Engineer: The target is a DUF2963 domain-containing protein from Candidatus Phytoplasma solani, possibly a single domain of it: MGFLSKLFFNEEKKYDEQRRLVKIIQYYSTGALAKVLDFNPETGNKIKYTEYKDCFLSLDKESYKVRETIYYSNGNINFVIEFKNEIPIKQIIYNKNGSIKEVKNF

The starting antibody Fv, with heavy chain (HC) and light chain (LC) each numbered sequentially, is: VH: QVQLQESGPGLVKPSQTLSLTCSFSGFSLSTAGQGIGWIRQPSGKGLEWLAHINWRDAKRYNPSLKSRLTISKDTSKNQVSLKITSVTAADTAVYFCARYDRSDHVFNDWGQGTLVTVSS VL: DIQMTQSTSSLSASVGDRVTITCRASQDIFMFLSWYQQKPGKAVKLLIYYAAVLHSGVPSRFSGSGSGTDYTLTISSLQQEDFATYFCLQVLSTPRTFGQGTKLEIK

Structure prediction before any mutation:
Amino acid sequence: MGFLSKLFFNEEKKYDEQRRLVKIIQYYSTGALAKVLDFNPETGNKIKYTEYKDCFLSLDKESYKVRETIYYSNGNINFVIEFKNEIPIKQIIYNKNGSIKEVKNF
Amino acid sequence: QVQLQESGPGLVKPSQTLSLTCSFSGFSLSTAGQGIGWIRQPSGKGLEWLAHINWRDAKRYNPSLKSRLTISKDTSKNQVSLKITSVTAADTAVYFCARYDRSDHVFNDWGQGTLVTVSS
Amino acid sequence: DIQMTQSTSSLSASVGDRVTITCRASQDIFMFLSWYQQKPGKAVKLLIYYAAVLHSGVPSRFSGSGSGTDYTLTISSLQQEDFATYFCLQVLSTPRTFGQGTKLEIK
């Protein structure tokens, strides 16, 4: 998956004024977002990871979200949302220690 | 550094068309995931989202105002405009433009707003 | 449309106080909630997004919490510059809808 994923994606890295990494963006060949990873530049910890699926028929004429992971400031997962047809279908909420706090199905 | 500035007529007569321009710098509307939204605030009241436009020229409007609103962009000038037809006193407000990023679904950066008064 | 309610329109507090501002959604918004600070004559500032993620450059005394329909913004030790109006915004669906705002005033 990693090697083939790199063959199909353009990648852009963004840095703050102190040249610390804040964002990695991978694009589909259409120019639409494929994966976006955000970092806290002070800690290097992940803030958010968003995964998209390319779809020319989306309402916003953009790729649409399929999974989104939001992190606590300590770098552990806060919650994950899964989407189907741009609608949330599942949310998993975690405690700061990594244990599951709640699972919501929709 | 992202900056946005609204400009508008200040005063508009009832039944006329209100035209607003958002001039911005520090990002480009040709960049994937970028967009501009318009929000207004009548005096002493809350914020009301009006419309937004994205990098692929997809447009969304508040349904309560949709027949009166037109949003457009000029990417080469770093400008977005909003027109509101058939204005009334209810359209008197401070008008803001704001940048949003699709990945965050938030208004990351806002202009300072411009007051528009509808009065005869 | 999703309605956002901030039941408290104004609060009085002193520098150093712990302040909590609440926001309720008419339906589950899956933590697709952001908090904004507004001062007269100034650009609106993003504070918190995804209910709990601190925006870059925002002081750590600000924090957000909540899930489902009930969300809170907390200022752990109020500073002079924190007197402002605070709005929540749901970003799950269009139209985007704001809470009515809570004005935080100096006592």
């Amino acid at each position: 998956m990693g090697f083939l994923s790199k063959l199909f994606f353009n990648e852009e890295k963004k840095y703050d004024e102190q040249r610390r990494l804040v964002k990695i963006i991978q694009y589909y060949s259409t120019g639409a977002l494929a994966k976006v990873l955000d970092f806290n530049p002070e800690t290097g910890n992940k803030i958010k990871y968003t995964e998209y699926k390319d779809c020319f028929l989306s309402l916003d004429k953009e790729s649409y979200k399929v999974r989104e992971t939001i992190y606590y400031s300590n770098g552990n997962i806060n919650f994950v949302i899964e989407f189907k047809n741009e609608i949330p279908i599942k949310q998993i909420i975690y405690n700061k220690n990594g244990s599951i706090k709640e699972v919501k199905n929709f | 550094q992202v900056q946005l500035q609204e400009s508008g007529p200040g005063l508009v007569k009832p039944s006329q068309t209100l035209s607003l321009t958002c001039s911005f710098s520090g990002f480009s509307l040709s960049t994937a995931g970028q967009g501009i939204g318009w929000i207004r605030q009548p005096s002493g009241k809350g914020l009301e989202w009006l419309a937004h436009i994205n990098w692929r020229d997809a447009k969304r409007y508040n349904p309560s105002l949709k027949s009166r609103l037109t949003i457009s962009k000029d990417t080469s000038k770093n400008q977005v405009s909003l027109k509101i037809t058939s204005v009334t006193a209810a359209d008197t407000a401070v008008y803001f433009c704001a940048r949003y990023d699709r990945s965050d679904h938030v208004f990351n950066d806002w202009g300072q707003g411009t007051l528009v008064t509808v009065s005869s | 449309d999703i309605q956002m309610t901030q039941s408290t329109s104004s609060l009085s507090a002193s520098v150093g106080d712990r302040v909590t501002i609440t926001c309720r959604a008419s339906q589950d918004i899956f933590m697709f909630l952001s908090w904004y600070q507004q001062k007269p004559g100034k650009a609106v500032k993003l504070l918190i997004y995804y209910a709990a993620v601190l925006h870059s450059g925002v002081p750590s005394r600000f924090s957000g919490s909540g899930s489902g329909t009930d969300y809170t913004l907390t200022i752990s030790s109020l500073q002079q510059e924190d007197f402002a109006t605070y709005f929540c915004l749901q970003v799950l669906s269009t139209p985007r809808t704001f809470g009515q705002g809570t004005k935080l005033e100096i006592k």

What does the site look like?

Analyst: Every structure and binding outcome here is computed, not measured. The HC meets a charged region of the target, including the loop around E62 and strand residues D38, K48 and K65. The LC covers a more hydrophobic stretch, including target I70, F79, I81, F83 and P88.

Engineer: With that design as the template, what does HC N54T+R56A do?

Analyst: It is predicted to boost binding. In CDR-H2, T54 keeps the hydrogen bond to target E62 but drops the one to the D60 backbone. A56 gives up arginine's backbone bonds to target T30 and K61 and rests against E62. Elsewhere, HC S103 gains a bond to target K48, and LC F30 reaches target Q91. Smaller side chains may let the loop sit closer, though neither mutation can be credited alone. Both enter the template.

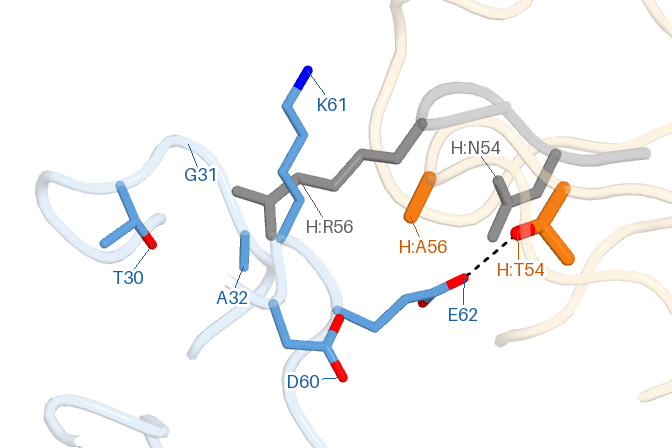
HC N54T+R56A near target T30, D60, K61 and E62, with old side chains gray, new ones orange and target residues blue. In every panel, a dashed line is a polar contact in that particular model; the description keeps to bonds found in a majority of the models.

Engineer: What about HC S103V+D104Y, in CDR-H3?

Analyst: The calculation strongly disfavors it, and cannot place the antibody reliably. In the template, S103 hydrogen-bonds to target K48 and K65, while D104 forms a salt bridge with K48. Removing both the hydroxyl and the negative charge probably leaves that lysine poorly paired.

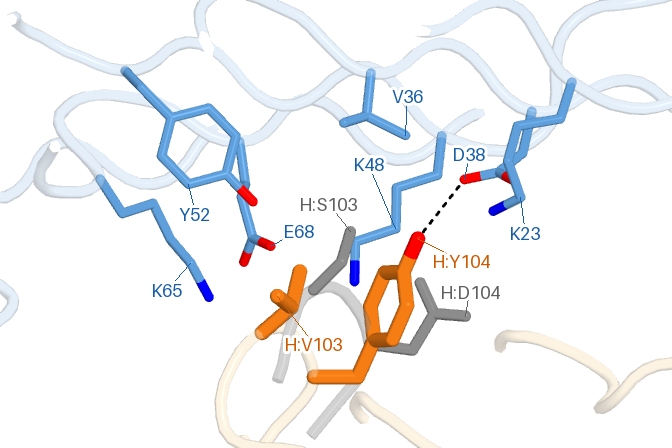
HC S103V+D104Y with target D38, K48 and K65.

Engineer: How does LC Y50K fare?

Analyst: Predicted affinity is much lower, and no dependable binding mode emerges. Y50, in CDR-L2, lies against target K48, E68, I70 and F79 and hydrogen-bonds to K65 and E68. Its ring and hydroxyl suit a spot where nonpolar and charged residues meet. Lysine might pair with E68, but it lacks the ring and brings positive charge toward two target lysines.

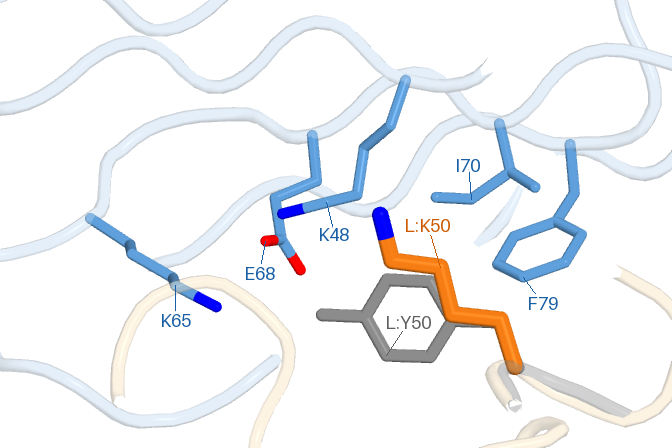
LC Y50K, laid onto the template's pose, with target K48, K65, E68, I70 and F79.

Engineer: And LC Y49W+Y50K together?

Analyst: This too is predicted to diminish binding sharply, with the pose again uncertain. Framework residue Y49 only grazes target I47, and a larger ring there does not make up for losing Y50. Since Y50K alone has a similar effect, this says little about tryptophan itself.

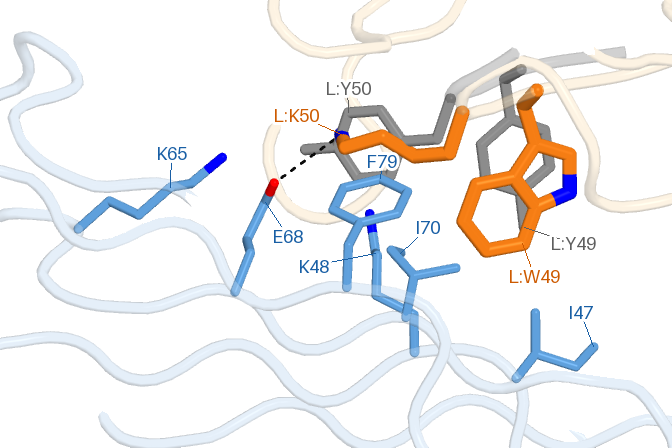
LC Y49W+Y50K with target I47, K48, E68, I70 and F79.

Engineer: What happens with HC S103W?

Analyst: Predicted affinity is lower. W103 keeps the backbone bond to target K65 but loses serine's bonds to K48, and HC D104 comes near the like-charged target E68. HC A32 leaves target L33, and HC W55 loses its packing on target A32 and its bond to E62. Although LC F32 gains target P88, the bulky ring seems a poor match for this polar spot.

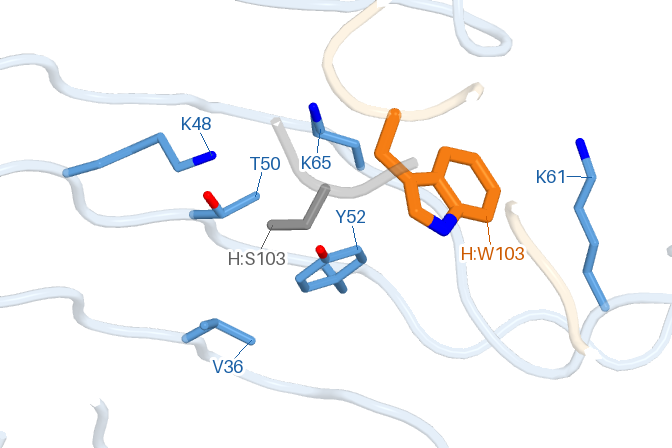
HC S103W with target V36, K48, T50, Y52 and K65.

Engineer: And HC S103D at the same position?

Analyst: That mutant is favored by the calculation and becomes the template. The pose shifts, and D103 keeps only a backbone bond to target K48, while LC M31 picks up target I93. HC A32 and W55 lose the same contacts as with tryptophan, so those losses are unlikely to decide either outcome. The contacts don't readily explain the gain, though a small acid may suit the nearby lysines.

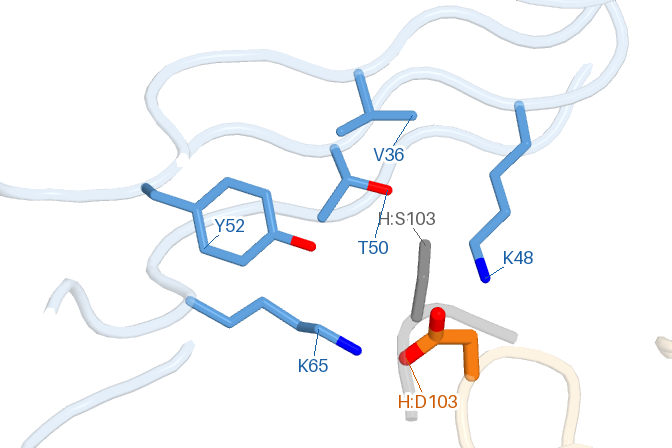
HC S103D with target V36, K48, T50, Y52 and K65.

Engineer: What does HC D103E with LC Y49S give?

Analyst: The calculation disfavors the pair. The longer E103 retains the backbone bond to target K48 and adds a hydrogen bond to Y52, and LC F32 gains target F83. S49 loses tyrosine's light touch on target I47. Removing that ring might leave CDR-L2 less well supported, but the two effects can't be separated.

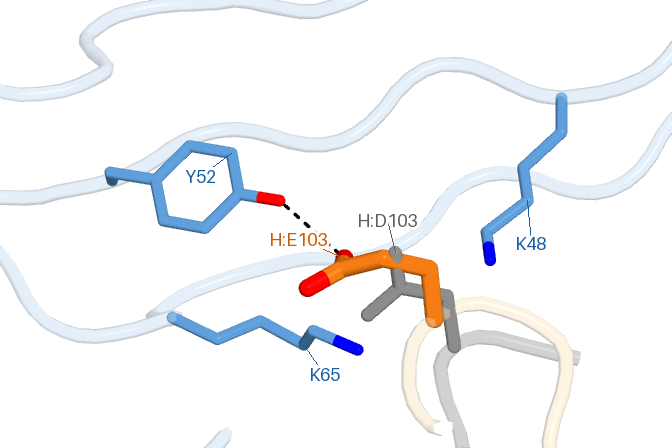
HC D103E with target K48, Y52 and K65.

Engineer: How about LC V53M?

Analyst: It is predicted to diminish binding greatly. V53, in CDR-L2, just brushes target I47, I70 and Y71, whereas methionine packs against both isoleucines. HC D103 also gains a backbone bond to target K65, and LC F32 reaches P88. These added contacts don't account for the drop, and they show that touching more of the target need not help.

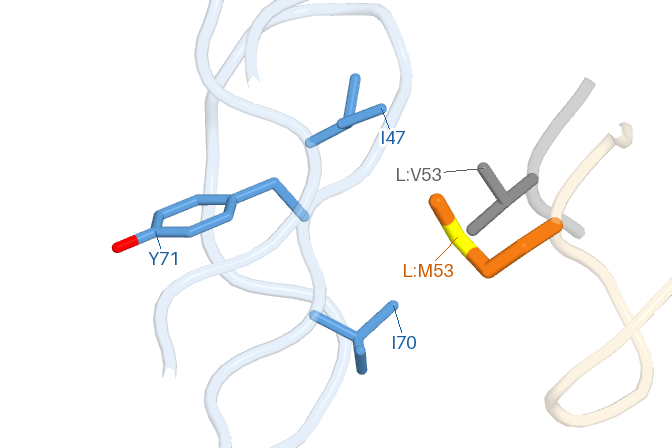
LC V53M with target I47, I70 and Y71.

Engineer: What does LC F30L do, in CDR-L1?

Analyst: Predicted affinity is higher, so L30 joins the template. Phenylalanine lies along target Q91 and the terminal residues K104, N105 and F106. Leucine keeps the backbone bond to Q91 and settles against P88 and F106. A smaller aliphatic side chain seems to fit that hydrophobic patch better, even though LC Y50 loses its bond to target E68.

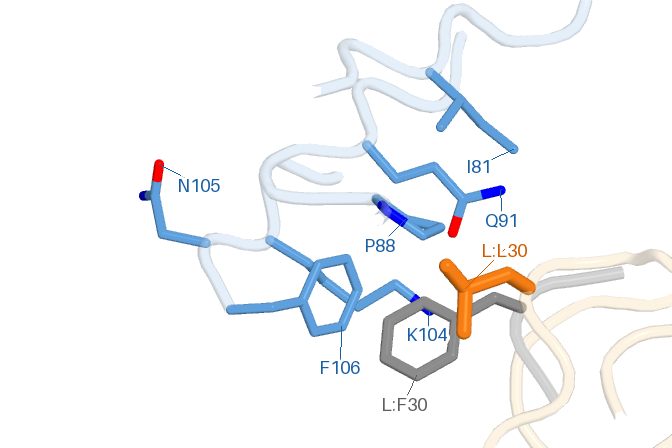
LC F30L with target P88, Q91, K104, N105 and F106.

Engineer: And HC H105D with LC L30F?

Analyst: This combination is disfavored by the calculation. Neither histidine nor aspartate at HC 105, in CDR-H3, holds a lasting contact here. F30 moves off target P88 and back along Q91 and K104. The pose shifts, HC D103 gains a backbone bond to target K65, and LC Y50 trades a bond to target K48 for one to E68. Undoing the leucine is a plausible cause, but D105 may contribute.

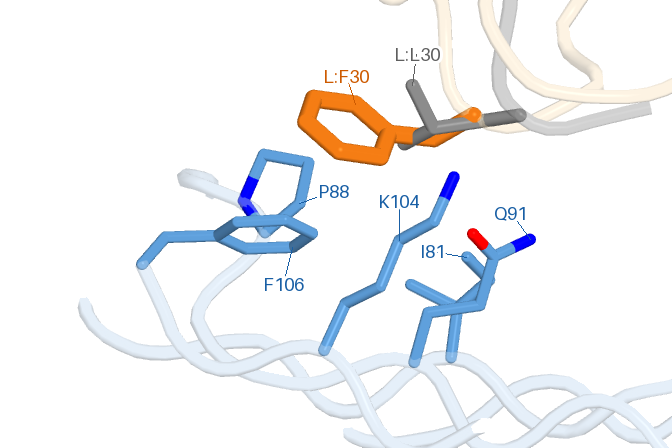
LC L30F with target P88, Q91, K104 and F106.

Engineer: What about HC D103E with LC L30I?

Analyst: Predicted affinity is essentially unchanged, and the template stays. I30 keeps leucine's contacts and adds packing against target I81 and Q91. E103 forms a salt bridge with target K23 but also approaches the negative D38. These may be two harmless conservative swaps, or their effects may cancel.

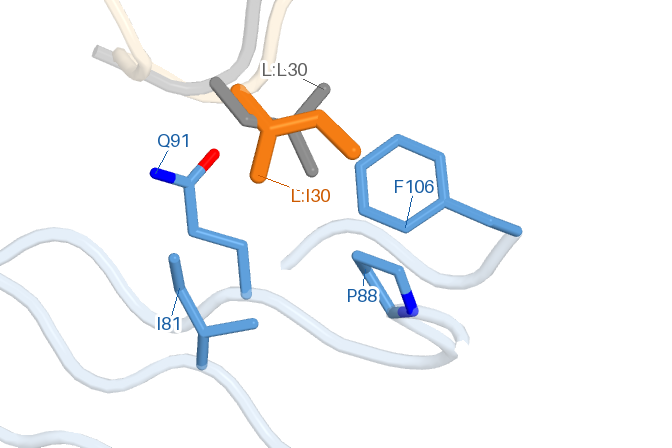
LC L30I with target I81, P88, Q91 and F106.

Engineer: Does HC R102K change anything?

Analyst: The calculation is about neutral on it, so it isn't kept. This CDR-H3 arginine pairs with target D60 and E62 in the starting design, but has no persistent contact in the current template. Lysine preserves the charge and finds no stable partner either.

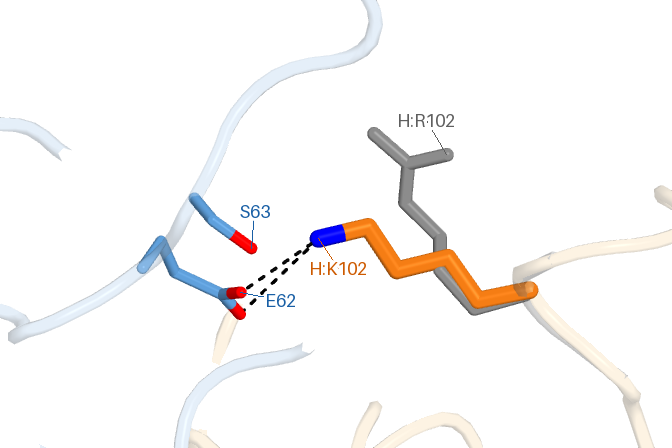
HC R102K with target E62 and S63, the template laid onto the mutant's pose.

Engineer: And LC T94R, in CDR-L3?

Analyst: It is predicted to leave binding about the same. Neither threonine nor arginine engages the target consistently, so the added charge seems to have nothing to pair with. LC Y50 regains its bond to target E68, without evident benefit, and the template keeps T94.

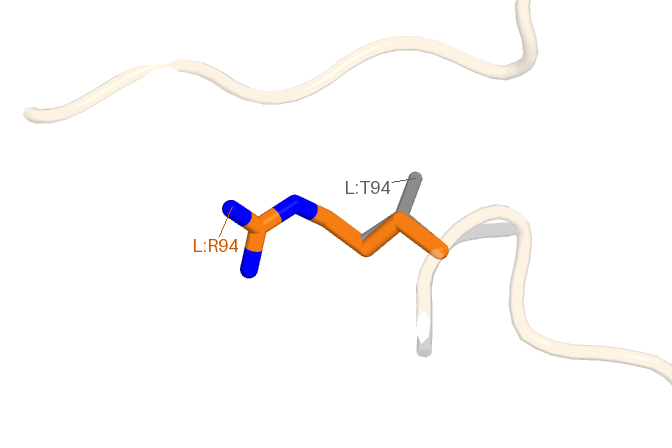
LC T94R, with no target residue close enough to be drawn.

Engineer: How does LC L30I+Y49E come out?

Analyst: Predicted affinity is far lower. I30 still holds target P88, Q91 and F106 and adds I81, but E49 loses the slight contact with target I47. The pose shifts, and HC D103 loses its backbone bond to target K48. Isoleucine appears tolerated alongside HC D103E, so suspicion falls on replacing the framework ring with a charge, though that mutation isn't tested alone.

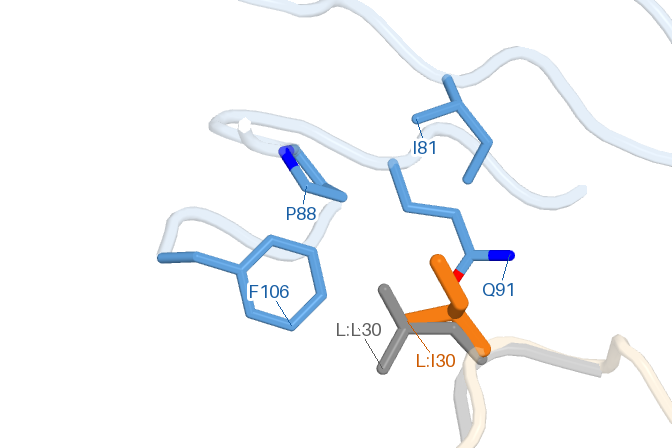
LC L30I with target I81, P88, Q91 and F106.

Engineer: What about HC R102K+H105D?

Analyst: The pair is predicted to boost binding and becomes the template. The pose shifts, and K102, where arginine had no lasting contact, forms a salt bridge with target E62 and hydrogen bonds involving the S63 backbone and K65. HC A32 packs against target Y27 and L33 again, and HC T54 bonds to E62, while LC Y50 loses a bond to target K48. D105 has no stable target contact. Since R102K alone is neutral, the aspartate may act indirectly, helping CDR-H3 present the lysine.

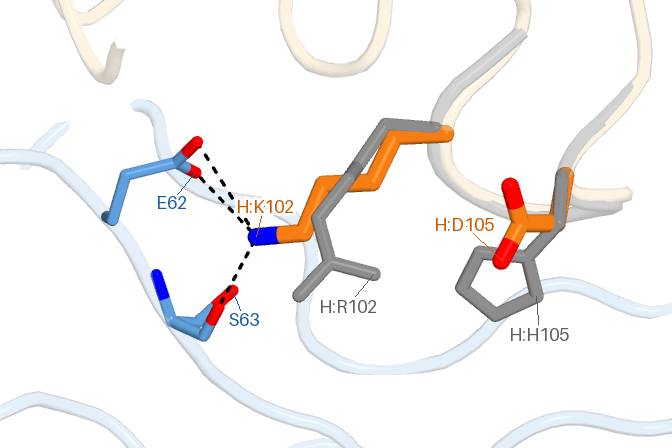
HC R102K+H105D with target E62 and S63, the previous template laid onto the mutant's pose.

Engineer: And LC Y50D?

Analyst: The calculation disfavors it heavily. Tyrosine's packing and its hydrogen bonds to target K65 and E68 disappear, and the antibody adopts a different pose in which D50 pairs with target K84. With both an acid and a base faring badly here, the ring and hydroxyl appear to matter more than charge.

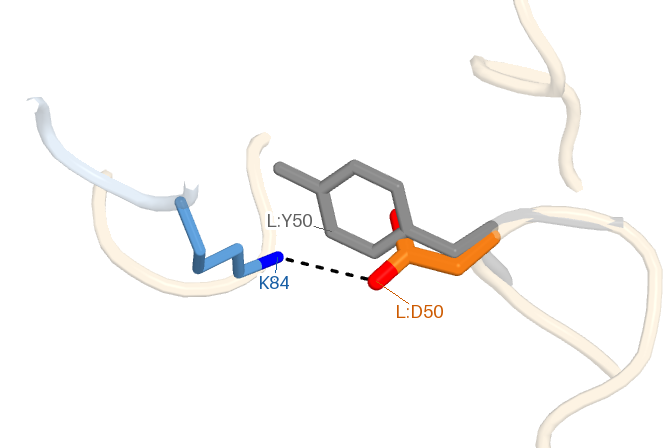
LC Y50D with target K84, the template laid onto the mutant's pose.

Engineer: Which design is best overall?

Analyst: The one carrying HC N54T+R56A+R102K+S103D+H105D and LC F30L. Its predicted affinity is far higher than the starting design's, and its interface is modelled with confidence: VH: QVQLQESGPGLVKPSQTLSLTCSFSGFSLSTAGQGIGWIRQPSGKGLEWLAHITWADAKRYNPSLKSRLTISKDTSKNQVSLKITSVTAADTAVYFCARYDKDDDVFNDWGQGTLVTVSS VL: DIQMTQSTSSLSASVGDRVTITCRASQDILMFLSWYQQKPGKAVKLLIYYAAVLHSGVPSRFSGSGSGTDYTLTISSLQQEDFATYFCLQVLSTPRTFGQGTKLEIK

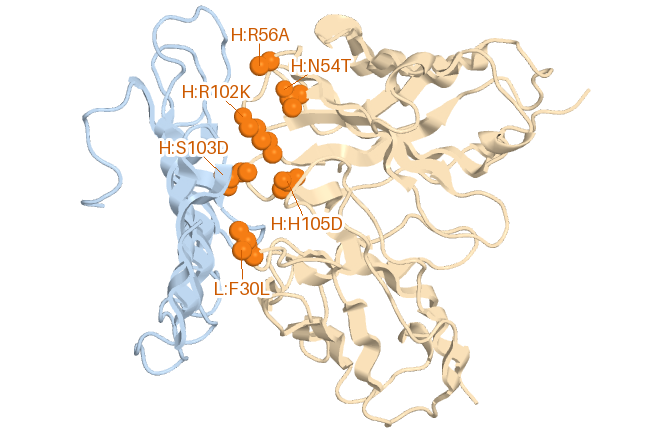
The whole final complex, with the target pale blue, the binder pale orange and side chains that differ from the start as orange spheres.

Engineer: So what does this target want from a binder?

Analyst: The predictions favor tyrosine at LC 50, bridging the target's hydrophobic I70 and F79 and its charged K48, K65 and E68. Beside it, LC M31 and F32 cover target F79, I81 and F83, while LC 30 suits leucine, or perhaps isoleucine, against P88 and F106. LC D28 pairs with target K104.

On the HC, they favor acids at 103 and 104. In the final model both form salt bridges with target K48 despite the nearby D38, and D103 also bonds to T50 and Y52. Target E62 is held by HC K102, favored together with D105, and by W55 flanked by the small T54 and A56.

The predictions argue against a charge at LC 50, methionine at LC 53, tryptophan at HC 103 and making HC 103 and 104 hydrophobic together. Less certainly, they also favor leaving LC Y49 in place.